# Reshaping a minibinder against an SRPBCC family protein

A methionine on one of the target's helices lies among aromatic rings from the binder, and it sets the tone for a largely hydrophobic site. Our target is an SRPBCC family protein from Myxococcia, and our binder is an 86-residue minibinder. The structures and the effects on binding all come from computer modelling, not from measurement.

The target sequence: MTITVHAEARIARPVDVVFALAAGRTANLARFFMGHKPLIPAISSATLVGRDDPPVAGTLRDVALSDGTSIQERVLAFEAPRLHRYDMAKMNLLQRALCSNMVSEWRFEPDGEGASRVTWEYAIHERGLVGRMLGPMVARQFQRAMQSCLDNIGRAALAG

The starting design: MSDDDLSASDQFTDLSDEEEEALFALGVKIQMGAEAEGRLLTDADFDLFAAFIDSLPPEKREPNRRKLARYRAVARRQAEEARRRR

Predicted structure:
Amino acid sequence: MTITVHAEARIARPVDVVFALAAGRTANLARFFMGHKPLIPAISSATLVGRDDPPVAGTLRDVALSDGTSIQERVLAFEAPRLHRYDMAKMNLLQRALCSNMVSEWRFEPDGEGASRVTWEYAIHERGLVGRMLGPMVARQFQRAMQSCLDNIGRAALAG
Amino acid sequence: MSDDDLSASDQFTDLSDEEEEALFALGVKIQMGAEAEGRLLTDADFDLFAAFIDSLPPEKREPNRRKLARYRAVARRQAEEARRRR
């Protein structure tokens, strides 16, 4: 069972600029992903494990969350400035209760002169009947957190 | 992908932030407990969800009871199917 969560934005800046903000060093997403109450925590920090820049397929990323938990992401693709895809190497208790895996994909495409279209999708592989019961509630909040994150990235891109 | 697939119309409704948090915490506890025991969800598990719904303000109870009943029916079908596969 898979729930797909989708967020999208057009940002009036070139793809290189937008990619660097969203998929650059892991601390950049902590600037932008503020979560969504009551269920979606913010990112407090994100750190590549044993690698500098750029990540490659197999690179691990430790992510600390505002609820005091942590997760570990595994990079599946990093193709600057167009594509960043990752899944979960280690999930926290709440993620494990709802899903067996989550796959994140960011796409960055030119969208006219000096502008970009950013598409961010999560594929959430549901676990068990509780995941079916509560998944839609969590997925709606997660979508709002993702869209808010893209809006924050857009504001940052335009400010500088 | 059968009659067991549940839709957005089956989701619990009109919960406050605190009520959503409590429901989520309860669901995590129940799911992880069942997995630790290697079992499917049972009527006893659903009685815990029912007790949560009974603790809600009166106007929220009946709509959410109906939705819980649909999930309980799915759990009973899963249990019946597991017995038949033996």

That methionine is Met133, which shares its helix with Leu129, Leu134, Met137 and Val138. The target also offers a loop carrying Pro38 and Leu39, and a helical patch around Leu93, Leu94 and Ala97. The binder's second helix reaches all three regions, while its third and fourth helices meet Leu129 and Met133. At each step we alter the working design, the best so far, and compare the result with it.

## Step 1: Gln78→Met

Gln78→Met, in the binder's fourth helix, leaves predicted affinity about the same. The glutamine only grazes target Leu129, and the methionine finds no lasting partner, so its greater hydrophobicity apparently goes unused. We keep Gln78.

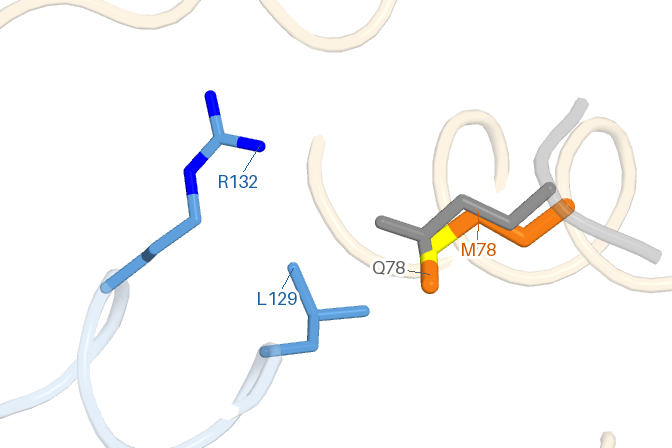
Gln78→Met, with the old side chain in gray, the new one in orange, and target Leu129 and Arg132 in blue. In every panel, a dashed line is a polar contact in that particular model; the text goes by what most predictions agree on, which may be fewer bonds.

## Step 2: Val74→Leu

One turn back along that helix, Val74→Leu gives neither a better nor a poorer predicted binder. Both side chains rest against target Leu129, and the longer one reaches nothing new. Elsewhere, binder Val28 loses touch with target Leu93. Val74 stays.

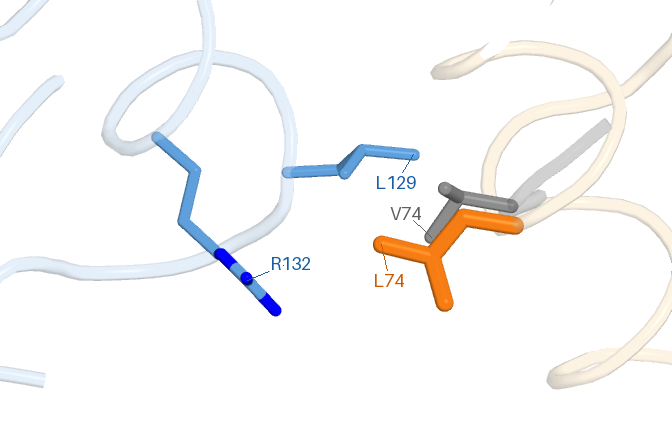
Val74→Leu beside target Leu129 and Arg132.

## Step 3: Leu23→Lys and Phe24→Tyr

Together, Leu23→Lys and Phe24→Tyr in the second helix are expected to reduce affinity. Lysine still meets target Leu134, and tyrosine keeps the phenylalanine's partners, Leu39, Leu94, Leu98 and Val138. However, binder Phe12 comes away from Met133 and Leu134, and Glu20 loses its hydrogen bond to target Gln141, although new hydrogen bonds form to target Arg132.

A charge and a hydroxyl may be unwelcome among such nonpolar neighbors, but we cannot separate their effects. Neither is kept.

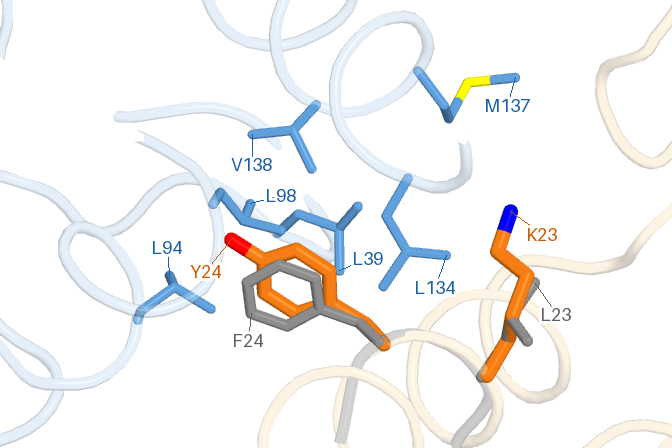
Leu23→Lys and Phe24→Tyr with target Leu39, Leu94, Leu98, Leu134, Met137 and Val138.

## Step 4: Met32→Ile

Farther along the second helix, Met32→Ile makes little difference to expected affinity. Isoleucine covers target Leu93 and Ala97 as methionine does. Binder Val28 loses those same partners, while Leu41 gains target Val130 and the backbone of Asp3 hydrogen-bonds to Arg132. These shifts may cancel, and we retain Met32.

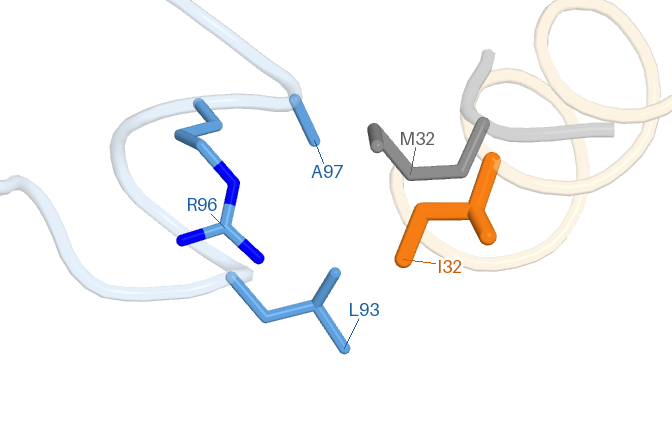
Met32→Ile near target Leu93, Arg96 and Ala97.

## Step 5: Phe46→Ile

With Phe46→Ile in the third helix, the design is a comparable predicted binder. The ring lies against target Leu129 and Met133, whereas isoleucine holds no stable contact with the target. This suggests that those ring contacts are dispensable here. The working design remains the starting one.

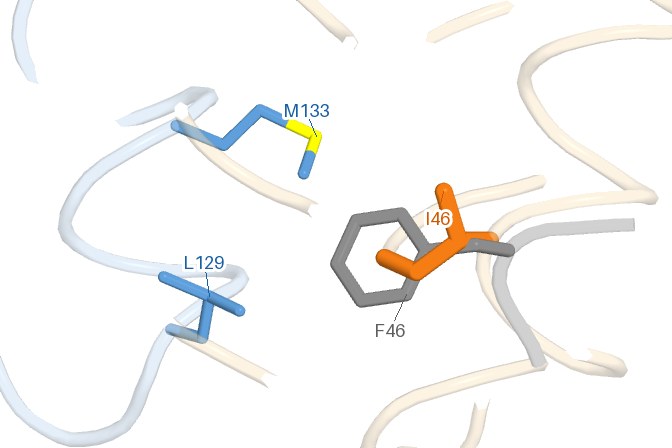
Phe46→Ile opposite target Leu129 and Met133.

## Step 6: Phe24→Ile

Back in the second helix, Phe24→Ile yields a better predicted binder. Isoleucine keeps target Leu39 and Val138 but trades Leu94 and Leu98 for Leu134 and Met137. Binder Leu41 also picks up Val130.

A compact, branched side chain probably fits against the Met133 helix more comfortably than the ring does, while staying fully nonpolar. Because this change comes alone, we can credit it, and Ile24 enters the working design.

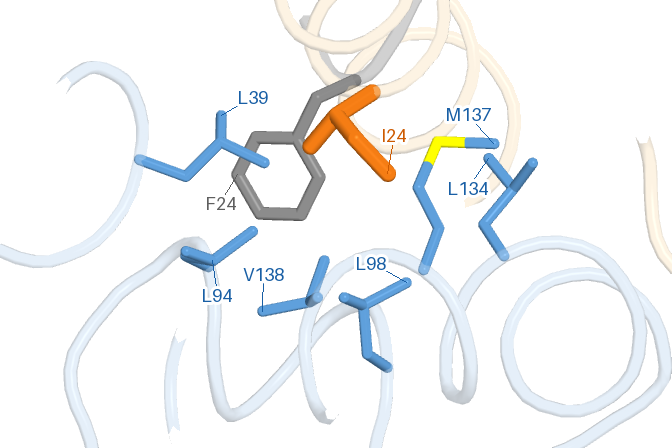
Phe24→Ile among target Leu39, Leu94, Leu98, Leu134, Met137 and Val138.

## Step 7: Leu23→Gln and Gln78→His

Pairing Leu23→Gln in the second helix with Gln78→His in the fourth makes a poorer predicted binder. Leu23 now touches both Leu134 and Met137 of the target, and glutamine keeps only Leu134. His78 gives up a faint contact with Leu129.

Both polar replacements for Leu23 have come with a setback, which suggests that this position prefers a hydrophobic residue, though neither is tested alone. We discard the pair.

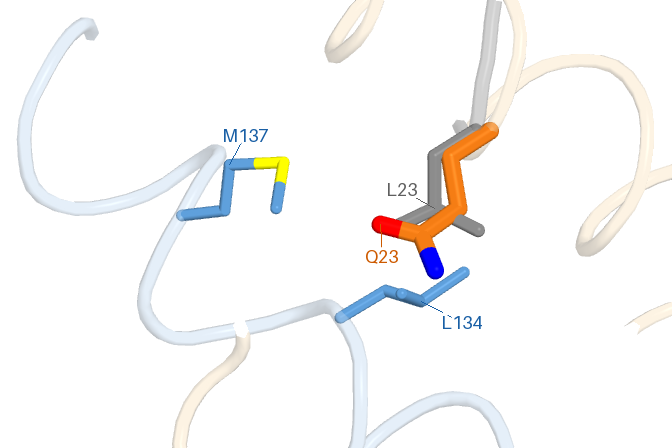
Leu23→Gln beside target Leu134 and Met137.

## Step 8: Phe46→Thr

Phe46→Thr, in the third helix, is expected to reduce affinity. The ring's contacts with target Leu129 and Met133 disappear, and binder Leu41 parts from Val130.

Recall that isoleucine loses the same ring contacts without penalty, albeit in the starting design. The cost may therefore come from threonine's smaller size and polarity, perhaps through weaker support for the binder's own fold. Phe46 remains.

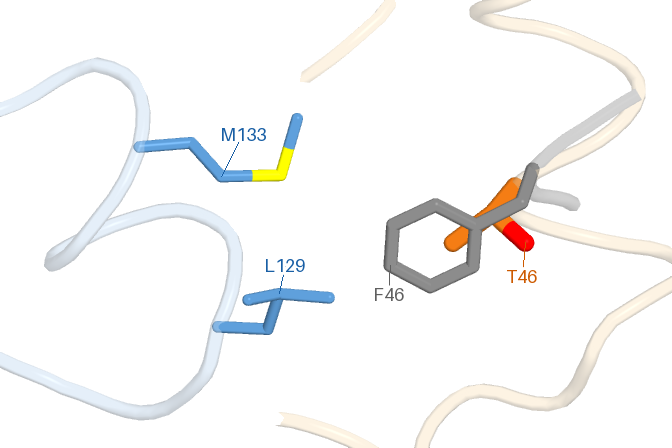
Phe46→Thr with target Leu129 and Met133.

## Step 9: Glu20→Val and Val28→Phe

The design carrying Glu20→Val and Val28→Phe, both in the second helix, is a poorer predicted binder. Glu20 lies against target Met137, forms a salt bridge with Arg140 and hydrogen-bonds to Gln141. Valine keeps Met137 and adds Leu39, but forfeits both polar links.

Phe28 meets the same target residues as Val28, namely Leu93, Leu94 and Ala97. Around these changes, binder Met32 loses Leu93, Ile24 shifts from Met137 to Leu94, and Phe46 leaves Met133. Crowding by the ring or valine's modest helix propensity could be responsible. We take neither change forward.

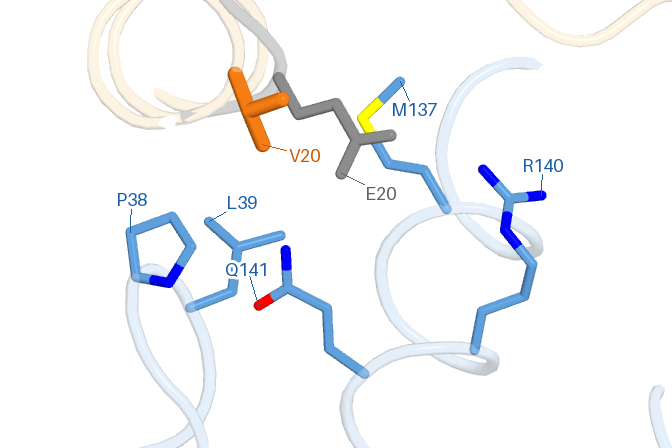
Glu20→Val amid target Pro38, Leu39, Met137, Arg140 and Gln141.

## Step 10: Asp17→Ile and Phe46→Arg

Asp17→Ile in the second helix, combined with Phe46→Arg in the third, is expected to reduce affinity sharply. Position 17 touches target Pro38 either way, while Arg46 keeps Leu129 and loses Met133.

The surroundings rearrange too. Binder Phe49, Leu68 and Ala75 gain contacts along the Met133 helix, Leu41 and Val74 lose contacts there, and Glu20 drops its hydrogen bond to Gln141. A charge in this nonpolar region is a plausible cause, consistent with the threonine result, but Ile17 may contribute. Both are set aside.

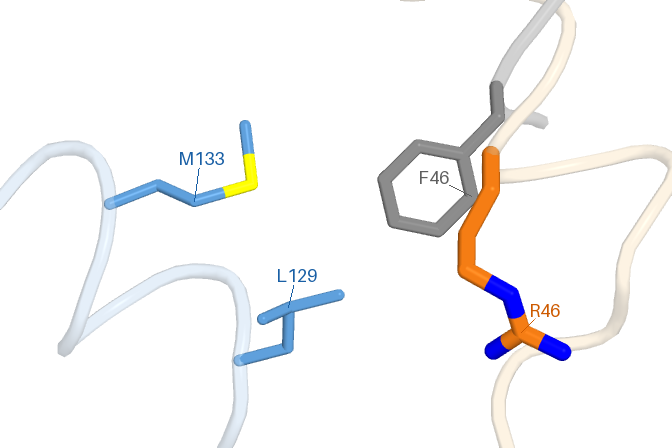
Phe46→Arg facing target Leu129 and Met133.

## Step 11: Glu21→Gln

Glu21→Gln, in the second helix, leaves expected affinity essentially level. Glutamate touches target Pro38 and Leu39, glutamine touches only Pro38, and binder Phe46 slips off Met133. The glutamate has no salt bridge to the target, which may be why its charge matters little. We stay with Glu21.

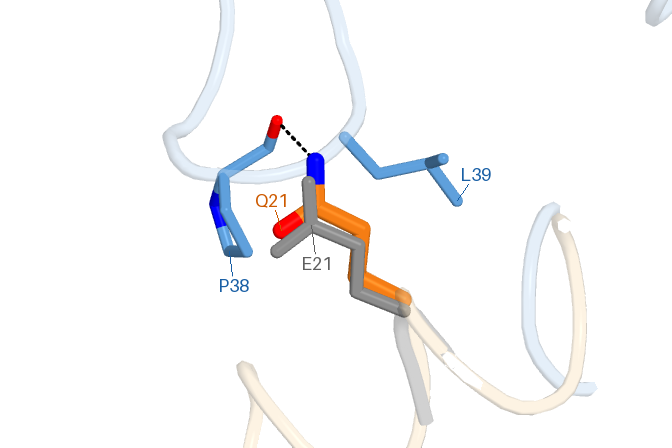
Glu21→Gln next to target Pro38 and Leu39.

## Step 12: Phe12→Tyr

In the loop before the second helix, Phe12→Tyr produces a similar predicted binder. Tyrosine retains target Met133 and Leu134 but not Met137. Binder Leu6 also leaves Arg132, and the salt bridge from Glu20 to Arg140 opens. The contacts do not explain why these losses cost so little. Phe12 stays in place.

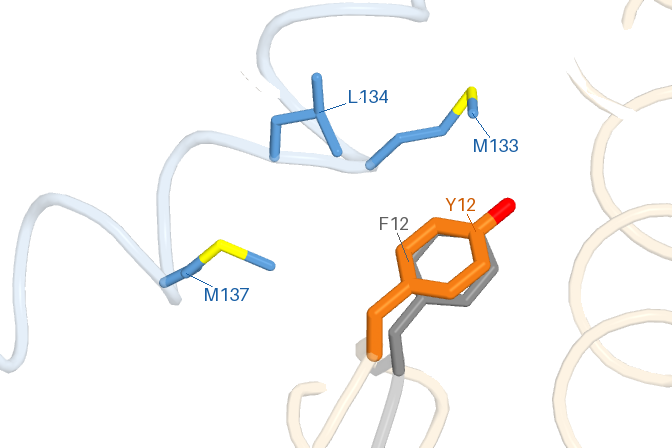
Phe12→Tyr alongside target Met133, Leu134 and Met137.

## Step 13: Tyr71→Asn and Ala75→Val

Making Tyr71→Asn and Ala75→Val in the fourth helix gives a far poorer predicted binder. Tyrosine spans target Leu129, Arg132 and Met133, and the shorter asparagine no longer reaches Arg132. Valine presses on Leu129, which alanine only brushes.

Farther away, binder Val28, Gln31 and Leu41 lose Leu94, Ala97 and Val130 respectively, although Asp17 gains a salt bridge to Arg140. Removing a broad ring, adding bulk at position 75, or both may alter how the binder sits. The working design is unchanged.

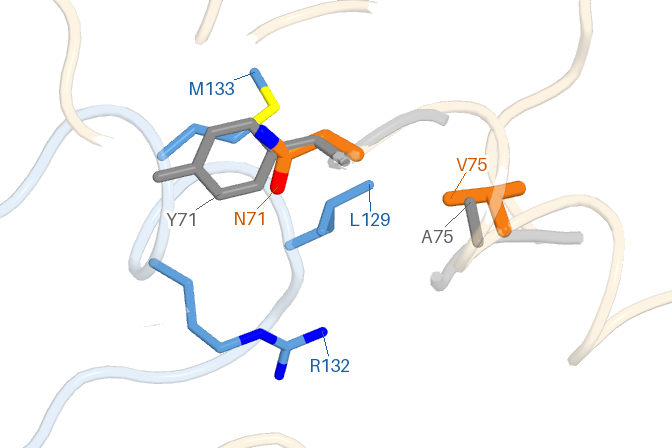
Tyr71→Asn and Ala75→Val with target Leu129, Arg132 and Met133.

## Step 14: Ala75→Pro

On its own, Ala75→Pro is expected to reduce affinity. Proline makes fuller contact with target Leu129 than alanine does, and the backbone of binder Asp3 gains a hydrogen bond to Arg132, while Phe46 loses Met133. Proline lacks the backbone hydrogen needed for helical hydrogen bonding, so strain in the fourth helix may outweigh the gains. We keep Ala75.

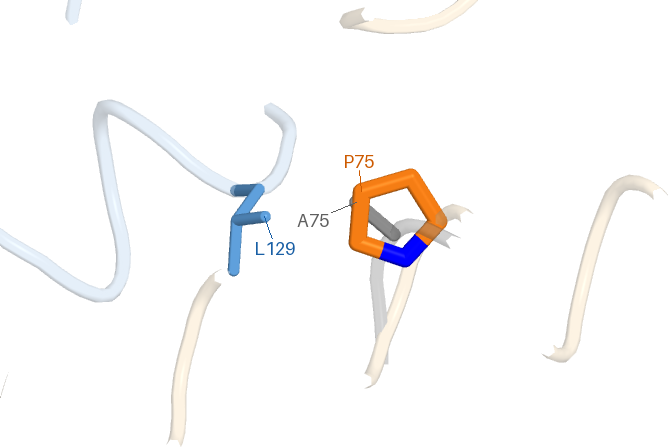
Ala75→Pro beside target Leu129.

## Step 15: Asp3→Glu and Glu20→Leu

Asp3→Glu in the first helix and Glu20→Leu in the second are together expected to enhance affinity. Position 3 has no persistent target contact before or after. Leu20 gives up the links to target Arg140 and Gln141, keeps Met137, and adds Pro38 and Leu39. Meanwhile, binder Ile24 releases Met137.

Hydrophobic coverage of the loop may be worth more than polar bonds that compete with water. Compared with the earlier valine, leucine reaches Pro38 and suits a helix better. Position 20 is thus the likelier source of the gain, although neither change is isolated. Both join the working design.

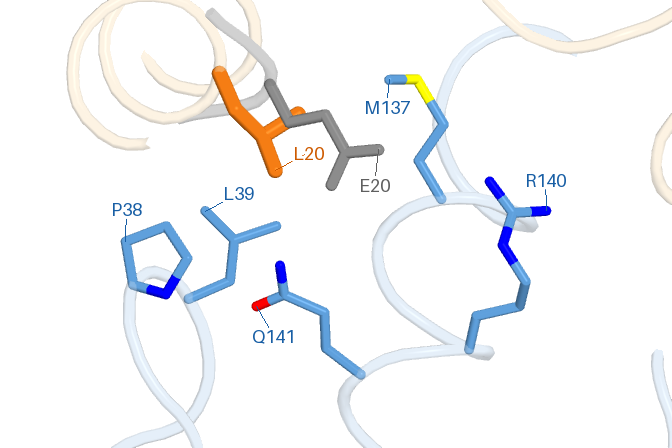
Glu20→Leu among target Pro38, Leu39, Met137, Arg140 and Gln141.

## Step 16: Glu21→Gln

Now with Leu20 as its neighbor, Glu21→Gln has no appreciable effect on predicted affinity. Glutamate rests on target Pro38, whereas glutamine only skims Pro38 and Leu39. Once again the charge seems unimportant, and Glu21 is retained.

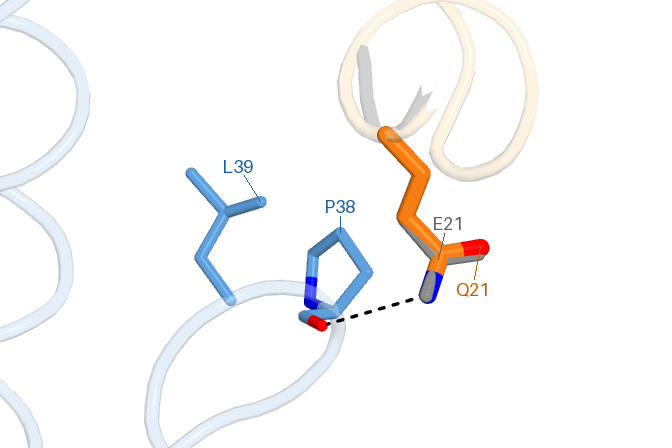
Glu21→Gln near target Pro38 and Leu39.

## The design with Asp3→Glu, Glu20→Leu and Phe24→Ile

The best design overall comes from step 15 and carries Asp3→Glu, Glu20→Leu and Phe24→Ile. It is a better predicted binder than the starting design, and its interface is modelled with confidence.

Its sequence: MSEDDLSASDQFTDLSDEELEALIALGVKIQMGAEAEGRLLTDADFDLFAAFIDSLPPEKREPNRRKLARYRAVARRQAEEARRRR

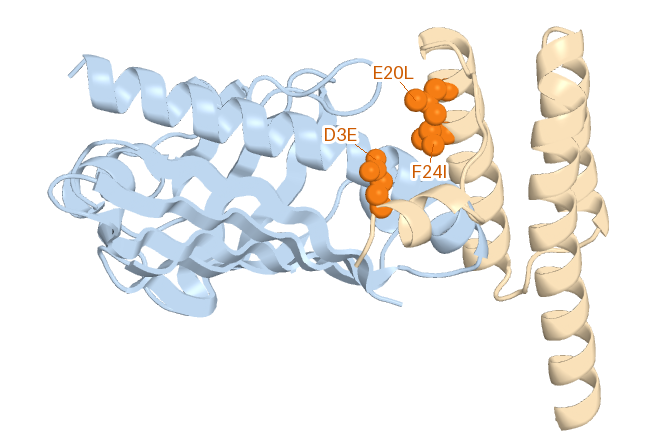
The whole final complex, with the target in pale blue, the binder in pale orange, and the side chains that differ from the start as orange spheres.

So what does this target want? The predictions favor an aliphatic face on the binder's second helix, with Leu20, Leu23 and Ile24 covering target Pro38, Leu39, Leu134, Met137 and Val138. The clearest evidence is for isoleucine over phenylalanine at position 24. Binder Val28 and Met32 extend that face to target Leu93 and Ala97, and isoleucine serves about as well at 32.

Around target Leu129 and Met133, the favored design keeps the rings of Phe12, Phe46, Phe49 and Tyr71, supported by Leu41 and Val74, though positions 41 and 49 are untested. Position 12 accepts either phenylalanine or tyrosine, and position 46 seems to need hydrophobicity more than a ring. The changes tried at 21, 74 and 78 make little difference on their own.

The predictions argue against threonine at 46 and proline at 75. With less certainty, because the changes come in pairs, they also disfavor polar residues at 23, a bulky ring at 28, a charge at 46 and a small polar residue at 71. Overall, they favor nonpolar side chains sized to fit the target's surface and carried on undisturbed helices.